# Designing a minibinder against an L7Ae family ribosomal protein

The target is an L7Ae/L30e/S12e/Gadd45 family ribosomal protein from Stomatobaculum.

Target sequence: MKDMGKQTEHLRLKVLRALGMAQRAGRLASGEFMTEREIQSFRATLVIVAEDASEQTKKKFRNKCEFYEVPFVCFSTMGELGKAIGKEQRASLALCDEGFTKAVLALLEQIGGEQDES

Starting minibinder sequence: SEEIKRALIYSIELNYNFAERGAKMIEKTLKSPDGGSPESKAFIAKIIEIIKYNLRQIKKLKKELKKQ

Modelled complex:
């Protein structure tokens, strides 16, 4: 498994780029208030919470996503997520598009499969 | 143009999906043990307004699609 770290980092960068594209296309909301609003309005198709967000924040969105039946993942850091969408730190994002969601989930599955092989 | 038609159809499908998810949540709420509570009734009322909004957007989009 040579270059496993490079492959994983490459895939991580693809996810961050897809989030940036979703933001520019108007298919992404960010921040606690807007993420929650998009979930409750049935527009959110994937919720991403930074891995370095507080456990309180992770629990809140995990529970809300379970109730509203929205896919939920923890990924990246608040700094990286903010940078990817042209903002400062962001603990939470909502994708509001099935196409972007499918692409992002496929990449995240590859990252999980790559890491689990060791 | 065909690109505009495809974009309009896609937007109609999105609004339909959003309304459908709302309707399923109303059904789930009504079937819950506290489905008759004032809190559940207020929740359902909010979802109905969201569904109405999505239906209005679909109507506008269909009208625009016919012009294409």
């Amino acid at each position: 498994m040579k270059d496993m770290g490079k492959q994983t980092e490459h895939l991580r960068l693809k996810v961050l780029r897809a989030l940036g594209m979703a933001q520019r296309a108007g298919r992404l909301a960010s921040g606690e208030f807007m993420t929650e609003r998009e979930i409750q309005s049935f527009r959110a198709t994937l919720v991403i919470v930074a891995e370095d967000a507080s456990e309180q924040t992770k629990k809140k969105f995990r529970n809300k996503c379970e109730f509203y039946e929205v896919p939920f993942v923890c990924f990246s850091t608040m700094g990286e997520l903010g940078k990817a969408i042209g903002k400062e730190q962001r603990a939470s994002l909502a994708l509001c598009d099935e196409g972007f969601t499918k692409a992002v989930l496929a990449l995240l599955e590859q990252i999980g499969g790559e890491q689990d092989e060791s | 143009s065909e690109e505009i038609k495809r974009a309009l159809i896609y937007s109609i499908e999105l609004n339909y999906n959003f309304a459908e998810r709302g309707a399923k949540m109303i059904e789930k709420t009504l079937k819950s043990p506290d489905g008759g509570s004032p809190e559940s009734k207020a929740f359902i009322a909010k979802i109905i307004e969201i569904i109405k909004y999505n239906l209005r957007q679909i109507k506008k989009l269909k009208k625009e699609l016919k012009k294409q």

All structures and binding effects here come from computation, not from measurement.

Round 1. Problem: What happens when R21Y replaces an arginine with an aromatic tyrosine in the binder's first helix? Solution: The variant is a far poorer predicted binder than the starting design. Binder Arg21 lies against target Phe42 and hydrogen-bonds to the target backbone at Phe42 and Ala44. With tyrosine, no reliable bound arrangement emerges, perhaps because a rigid ring cannot reproduce the reach and hydrogen bonding of arginine.

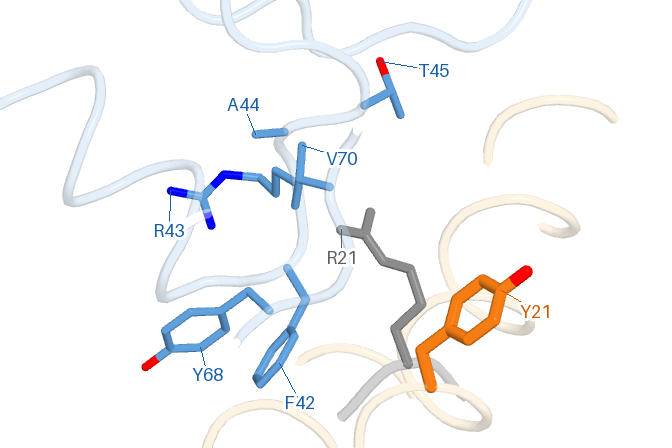
R21Y is laid onto the earlier pose near target Phe42, Arg43 and Ala44, with the old side chain gray, the new one orange and target residues blue. The close-ups each come from a single predicted structure, whose polar contacts are dashed; the text follows the consensus of the predictions, so the two can differ.

Round 2. Problem: How does the starting design respond to K28I, which puts a branched hydrocarbon further along the first helix? Solution: It is predicted to bind much more weakly, so the lysine stays. Binder Lys28 forms a salt bridge with target Glu69. Isoleucine has no charge to offer that carboxylate, and the variant's position on the target becomes uncertain.

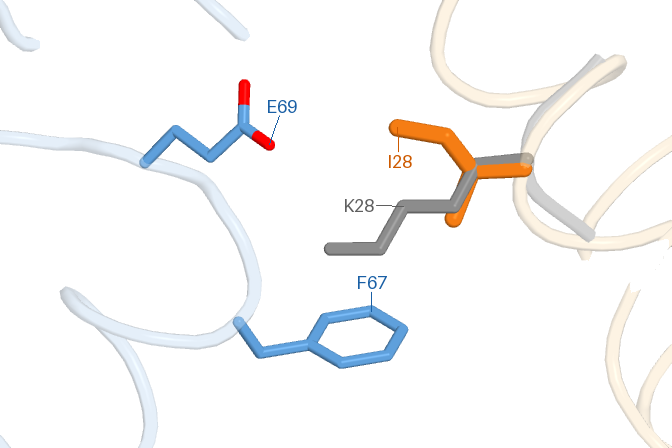
K28I is overlaid on the earlier pose beside target Phe67 and Glu69.

Round 3. Problem: Early in the binder's first helix, what does Y10L do by trading tyrosine for leucine? Solution: It gives a poorer predicted binder than the start and is dropped. Binder Tyr10 hydrogen-bonds to target Asp97, whereas leucine has no polar group on its side chain and makes no lasting contact with the target.

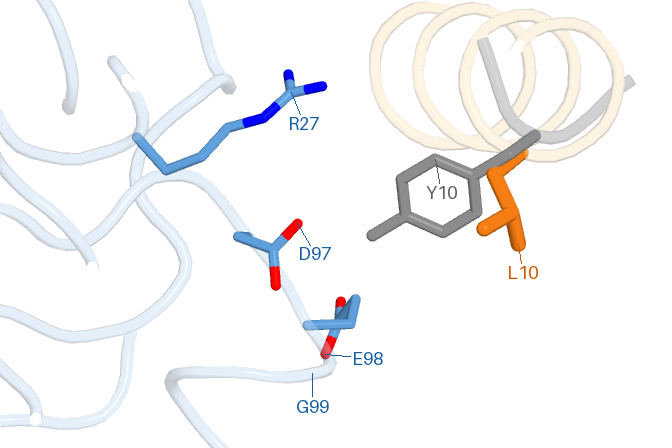
Y10L is shown with target Arg27, Asp97, Glu98 and Gly99.

Round 4. Problem: F18N exchanges a phenyl ring for a small amide midway along the first helix, so how does the design fare? Solution: It is predicted to bind far more weakly than the start, which remains the best design so far. Binder Phe18 rests against Phe42 and Arg43 in a target loop. The asparagine variant cannot be placed with confidence, which suggests that this loop needs a broad nonpolar partner.

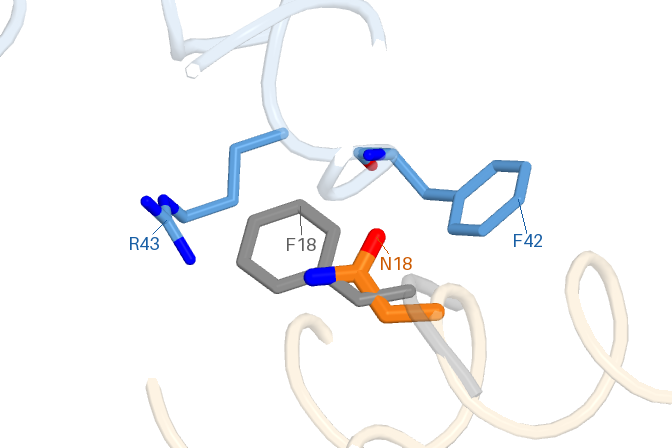
F18N is set on the earlier pose next to target Phe42 and Arg43.

Round 5. Problem: What follows from R21M, which keeps binder position 21 long and flexible but removes its charge? Solution: A much poorer predicted binder results, and arginine is retained. Methionine could in principle cover target Phe42, but its side chain cannot donate hydrogen bonds to the target backbone as Arg21 does. No dependable complex is modelled, so nonpolar length alone seems insufficient.

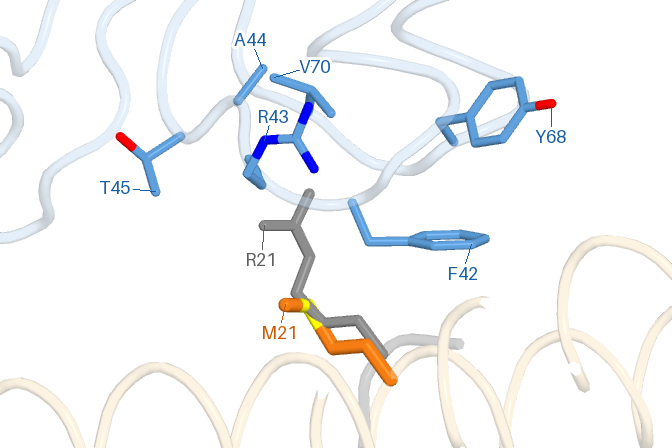
R21M is superimposed on the earlier pose near target Phe42, Ala44 and Thr45.

Round 6. Problem: In the binder's second helix, what is the effect of N54F, from asparagine to phenylalanine? Solution: The variant is predicted to bind far more weakly than the start and is set aside. Binder Asn54 has no persistent target contact, yet the substitution leaves the binding arrangement unresolved. The contacts do not explain this loss.

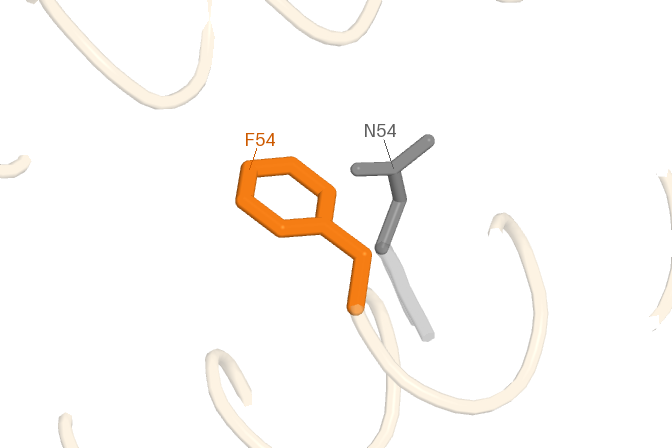
N54F is laid onto the earlier pose, with no target residue close enough to draw.

Round 7. Problem: How does R21K, which swaps one positive side chain for another, compare with the starting design? Solution: It is a far poorer predicted binder, with no trustworthy placement on the target, so Arg21 stays. Lysine ends in a compact amine, while arginine spreads its hydrogen-bond donors across a flat guanidinium group. That geometry probably suits the target backbone at Phe42 and Ala44 in a way that charge alone cannot.

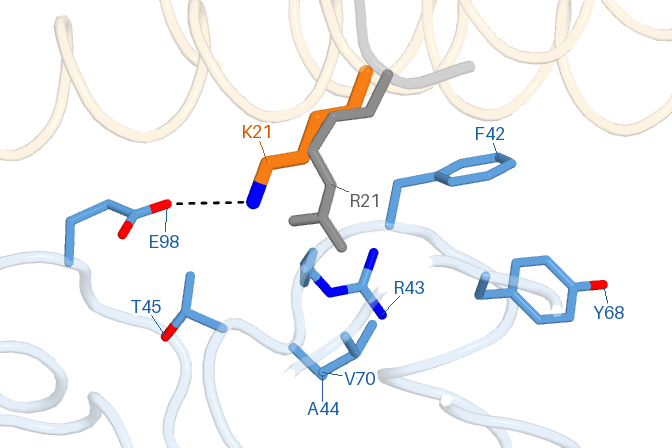
R21K appears among target Phe42, Ala44, Thr45 and Glu98.

Round 8. Problem: What comes of N17S, which shortens a polar side chain in the first helix? Solution: The variant is predicted to bind more tightly and becomes the best design so far. Binder Asn17 has no steady partner on the target, but Ser17 hydrogen-bonds to target Glu98, its short hydroxyl apparently well placed for the carboxylate. Binder Tyr10 also settles against target Arg27, so the gain may extend beyond the new bond.

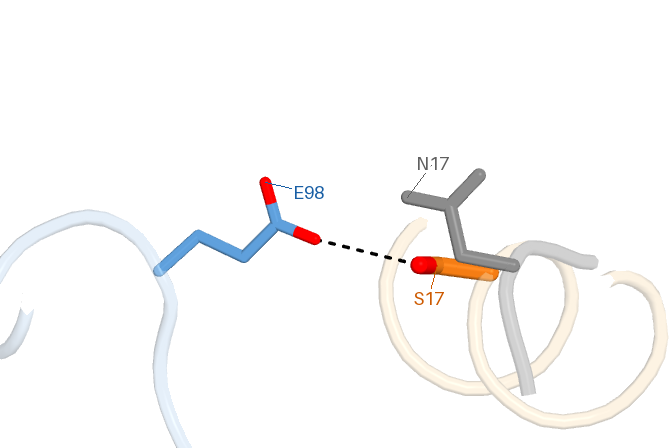
N17S is shown beside target Glu98.

Round 9. Problem: With Ser17 carried forward, what happens when F43H puts a smaller, more polar ring in the binder's second helix? Solution: This is a much poorer predicted binder, and the substitution is discarded. Binder Phe43 nestles against Phe67 and Tyr68 on a target helix, while the histidine variant finds no convincing fit. This aromatic patch seems to favor the larger, more hydrophobic ring.

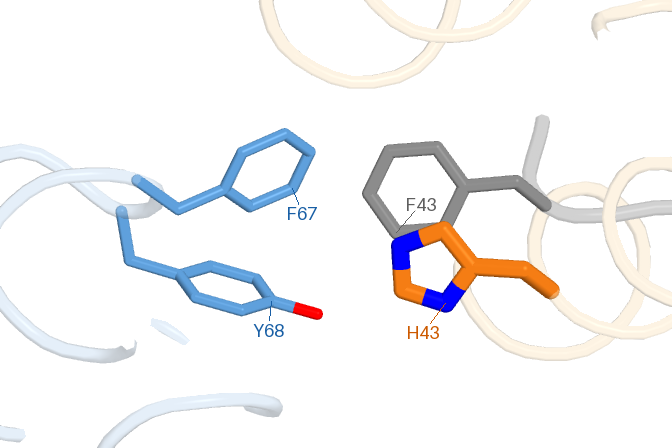
F43H is shown with target Phe67 and Tyr68.

Round 10. Problem: How does Y10L behave now that the binder carries Ser17? Solution: It is predicted to bind more weakly than the best design so far and is not kept. Binder Tyr10 leans on target Arg27 and Asp97 and hydrogen-bonds to the latter, but leucine only grazes Arg27. The bond from binder Ser17 to target Glu98 also disappears. In both backgrounds, losing a hydrogen-bond partner for Asp97 is a plausible cost.

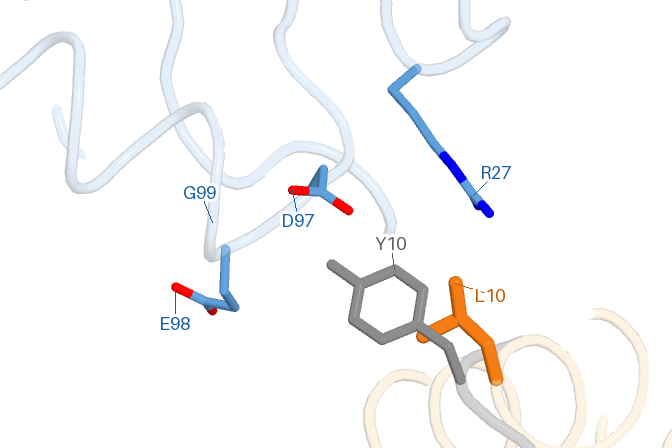
Y10L is drawn near target Arg27, Asp97 and Glu98.

Round 11. Problem: What does R21L, introducing a branched nonpolar side chain, do to the Ser17 design? Solution: It makes a far poorer predicted binder, and the arginine remains. Leucine is shorter than Arg21 and cannot supply its hydrogen bonds to the target loop around Phe42. As with tyrosine, methionine and lysine, the complex is poorly defined, pointing to a specific need for arginine.

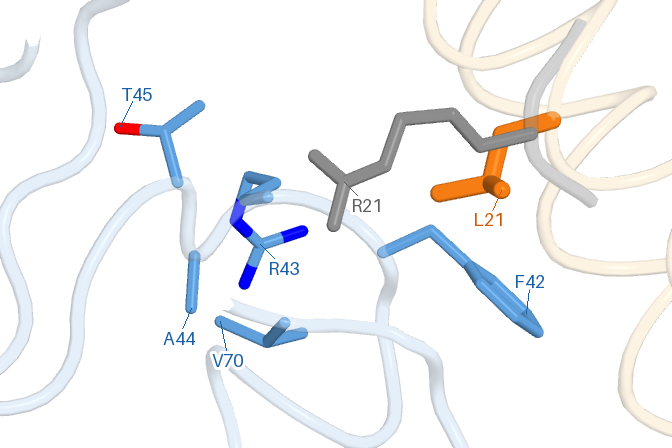
R21L is placed on the earlier pose beside target Phe42, Arg43 and Ala44.

Round 12. Problem: L14Q turns a leucine in the first helix into a polar glutamine, with what result? Solution: Predicted binding is about the same, and Leu14 is retained. Binder Leu14 sits against target Arg27, whereas glutamine just brushes target Cys96. Binder Tyr10 gains a hydrogen bond to Arg27 but stops packing against target Asp97, and binder Ser17 loses its bond to target Glu98. These changes may roughly cancel.

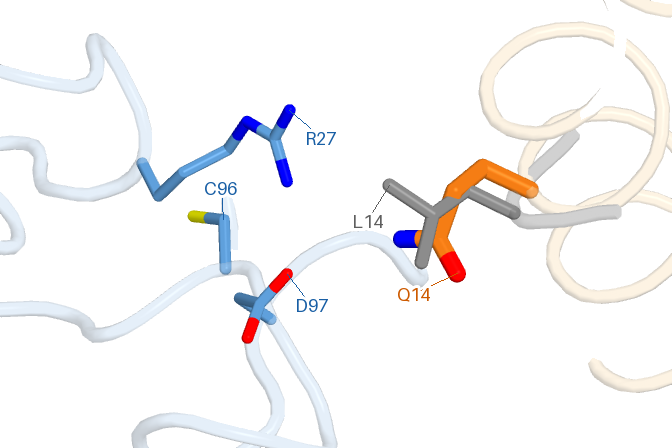
L14Q is shown among target Arg27, Cys96 and Asp97.

Round 13. Problem: How does the design respond when L55F enlarges a hydrophobic side chain in the second helix? Solution: It is a better predicted binder, making N17S/L55F the best design so far. Neither leucine nor phenylalanine at binder position 55 keeps in contact with the target, so the contacts leave the gain unexplained. An effect on the binder's own packing is one possibility.

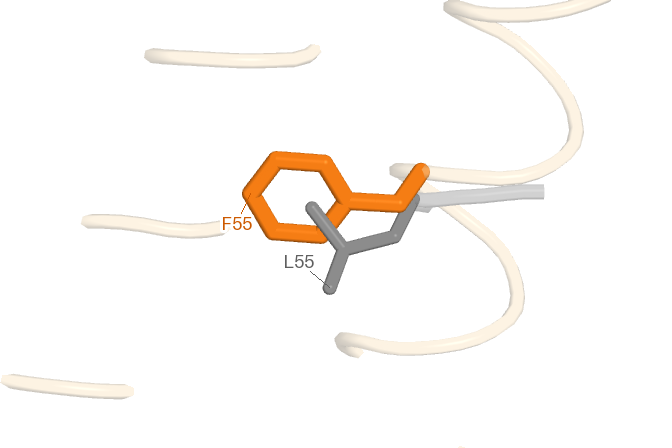
L55F is shown with no target residue near enough to draw.

Round 14. Problem: On N17S/L55F, what is the effect of I50L, which exchanges isoleucine for its isomer in the second helix? Solution: The variant is predicted to bind more weakly, so Ile50 stays. Either side chain lies against target Ser41 and Phe42, and no lost partner accounts for the difference. Isoleucine branches closer to the backbone and may fit this surface more snugly.

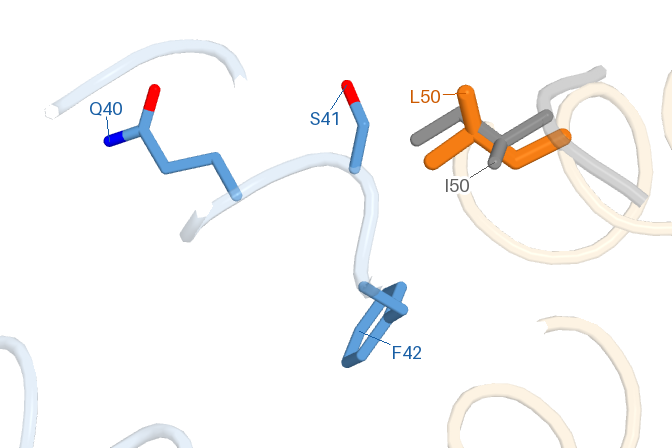
I50L appears next to target Gln40, Ser41 and Phe42.

Round 15. Problem: What happens when Y10H gives binder position 10 an imidazole ring? Solution: The design is predicted to bind more tightly, and His10 is carried forward with Ser17 and Phe55. In the preceding design, Tyr10 rests on target Asp97 and hydrogen-bonds to it and to the backbone of target Gly99. Histidine keeps only the bond to Asp97. Given the leucine results, a compact partner for that carboxylate may matter more than broad contact.

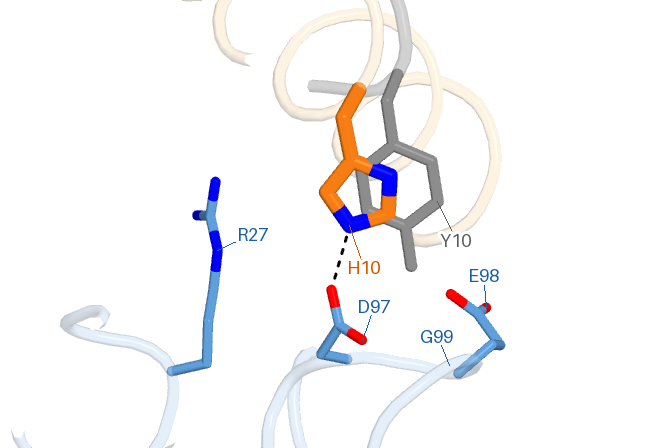
Y10H is drawn with target Arg27, Asp97 and Gly99.

Round 16. Problem: G22V adds a branched side chain where the first helix has a glycine, so how does this variant compare? Solution: It is a far poorer predicted binder than the best design so far and is dropped. Binder Gly22 lightly touches target Phe42, and with valine no clear bound arrangement remains. The added bulk probably takes up room that the target's ring needs.

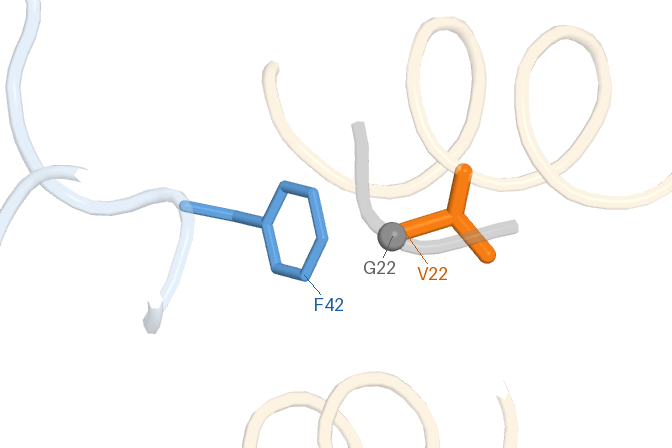
G22V is overlaid on the earlier pose beside target Phe42.

Round 17. Problem: What does reversing a charge in the first helix with K28E do? Solution: The variant is predicted to bind much more weakly, and lysine is kept. The salt bridge from binder Lys28 to target Glu69 is no longer possible, and the binder cannot be reliably positioned. Repulsion may contribute, but neutral isoleucine also fares badly, so the missing positive charge is the likelier shared cause.

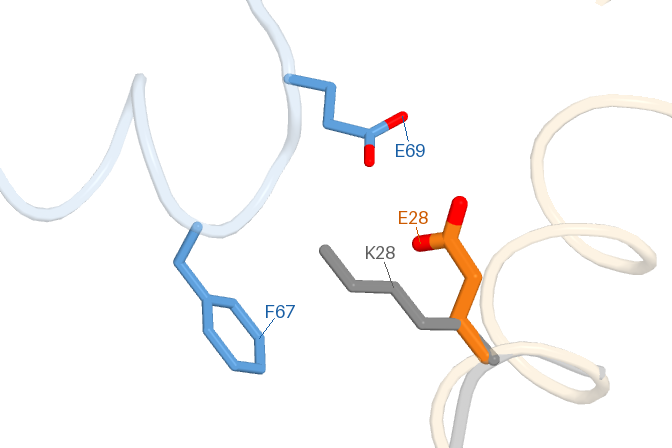
K28E is set on the earlier pose near target Phe67 and Glu69.

Round 18. Problem: What follows when S11A removes a hydroxyl from the first helix? Solution: Predicted binding is essentially unchanged, and the serine stays. Binder Ser11 hydrogen-bonds to target Arg27, which alanine merely skims. The bond seems to add little, perhaps because water can satisfy the same groups.

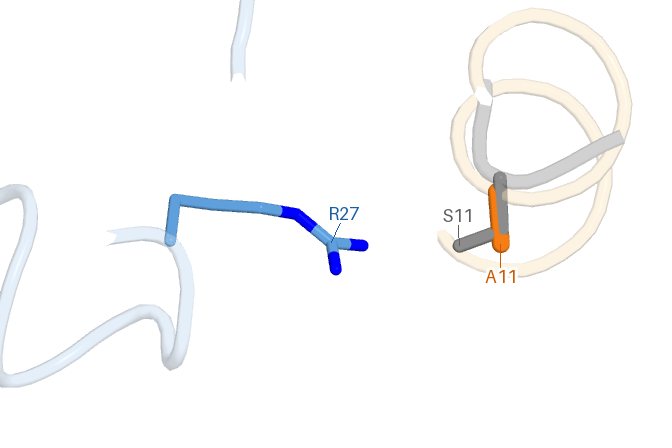
S11A is shown beside target Arg27.

The best design in this ranked series is Y10H/N17S/L55F, a far better predicted binder than the start, with a confidently modelled interface.

Its sequence is: SEEIKRALIHSIELNYSFAERGAKMIEKTLKSPDGGSPESKAFIAKIIEIIKYNFRQIKKLKKELKKQ

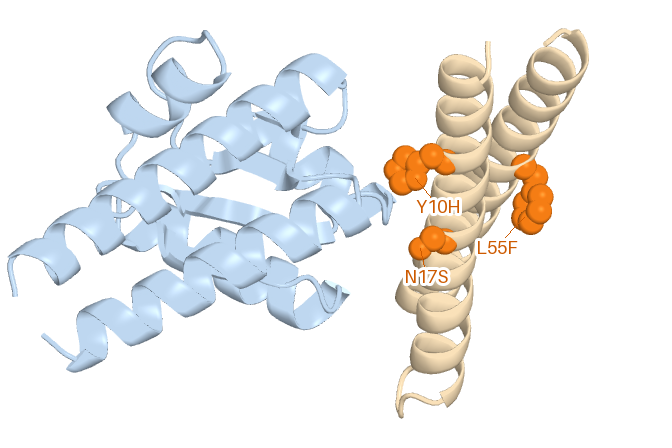
The whole complex shows the target in pale blue and the binder in pale orange, with the Y10H/N17S/L55F side chains as orange spheres.

The predictions favor a binder that covers the target's aromatic residues with closely fitting nonpolar side chains. Binder Phe18, Met25, Ile47 and Ile50 gather around target Phe42, while binder Met25 and Phe43 cover target Phe67 and Tyr68. On the binder, phenylalanine is preferred at 18 and 43, isoleucine at 50 and glycine at 22. The roles of Met25 and Ile47 rest on modelled contacts alone.

Around this patch, the predictions favor specific polar partners. Binder position 21 calls for arginine, which in the best design lies against target Phe42 and Thr45, hydrogen-bonds to the backbone of target Ala44 and forms a salt bridge with target Glu98. The target's acidic residues are well served by binder Lys28 opposite Glu69, His10 opposite Asp97 and Ser17 opposite Glu98. Alanine at binder position 11 and glutamine at 14 are tolerated, and phenylalanine at 55 is favored without steady target contact.

The binder substitutions that the predictions discourage are replacing Arg21, even with lysine, removing the positive charge at 28, making 18 or 43 polar, adding bulk at 22 or 54, and putting leucine at 10 or 50.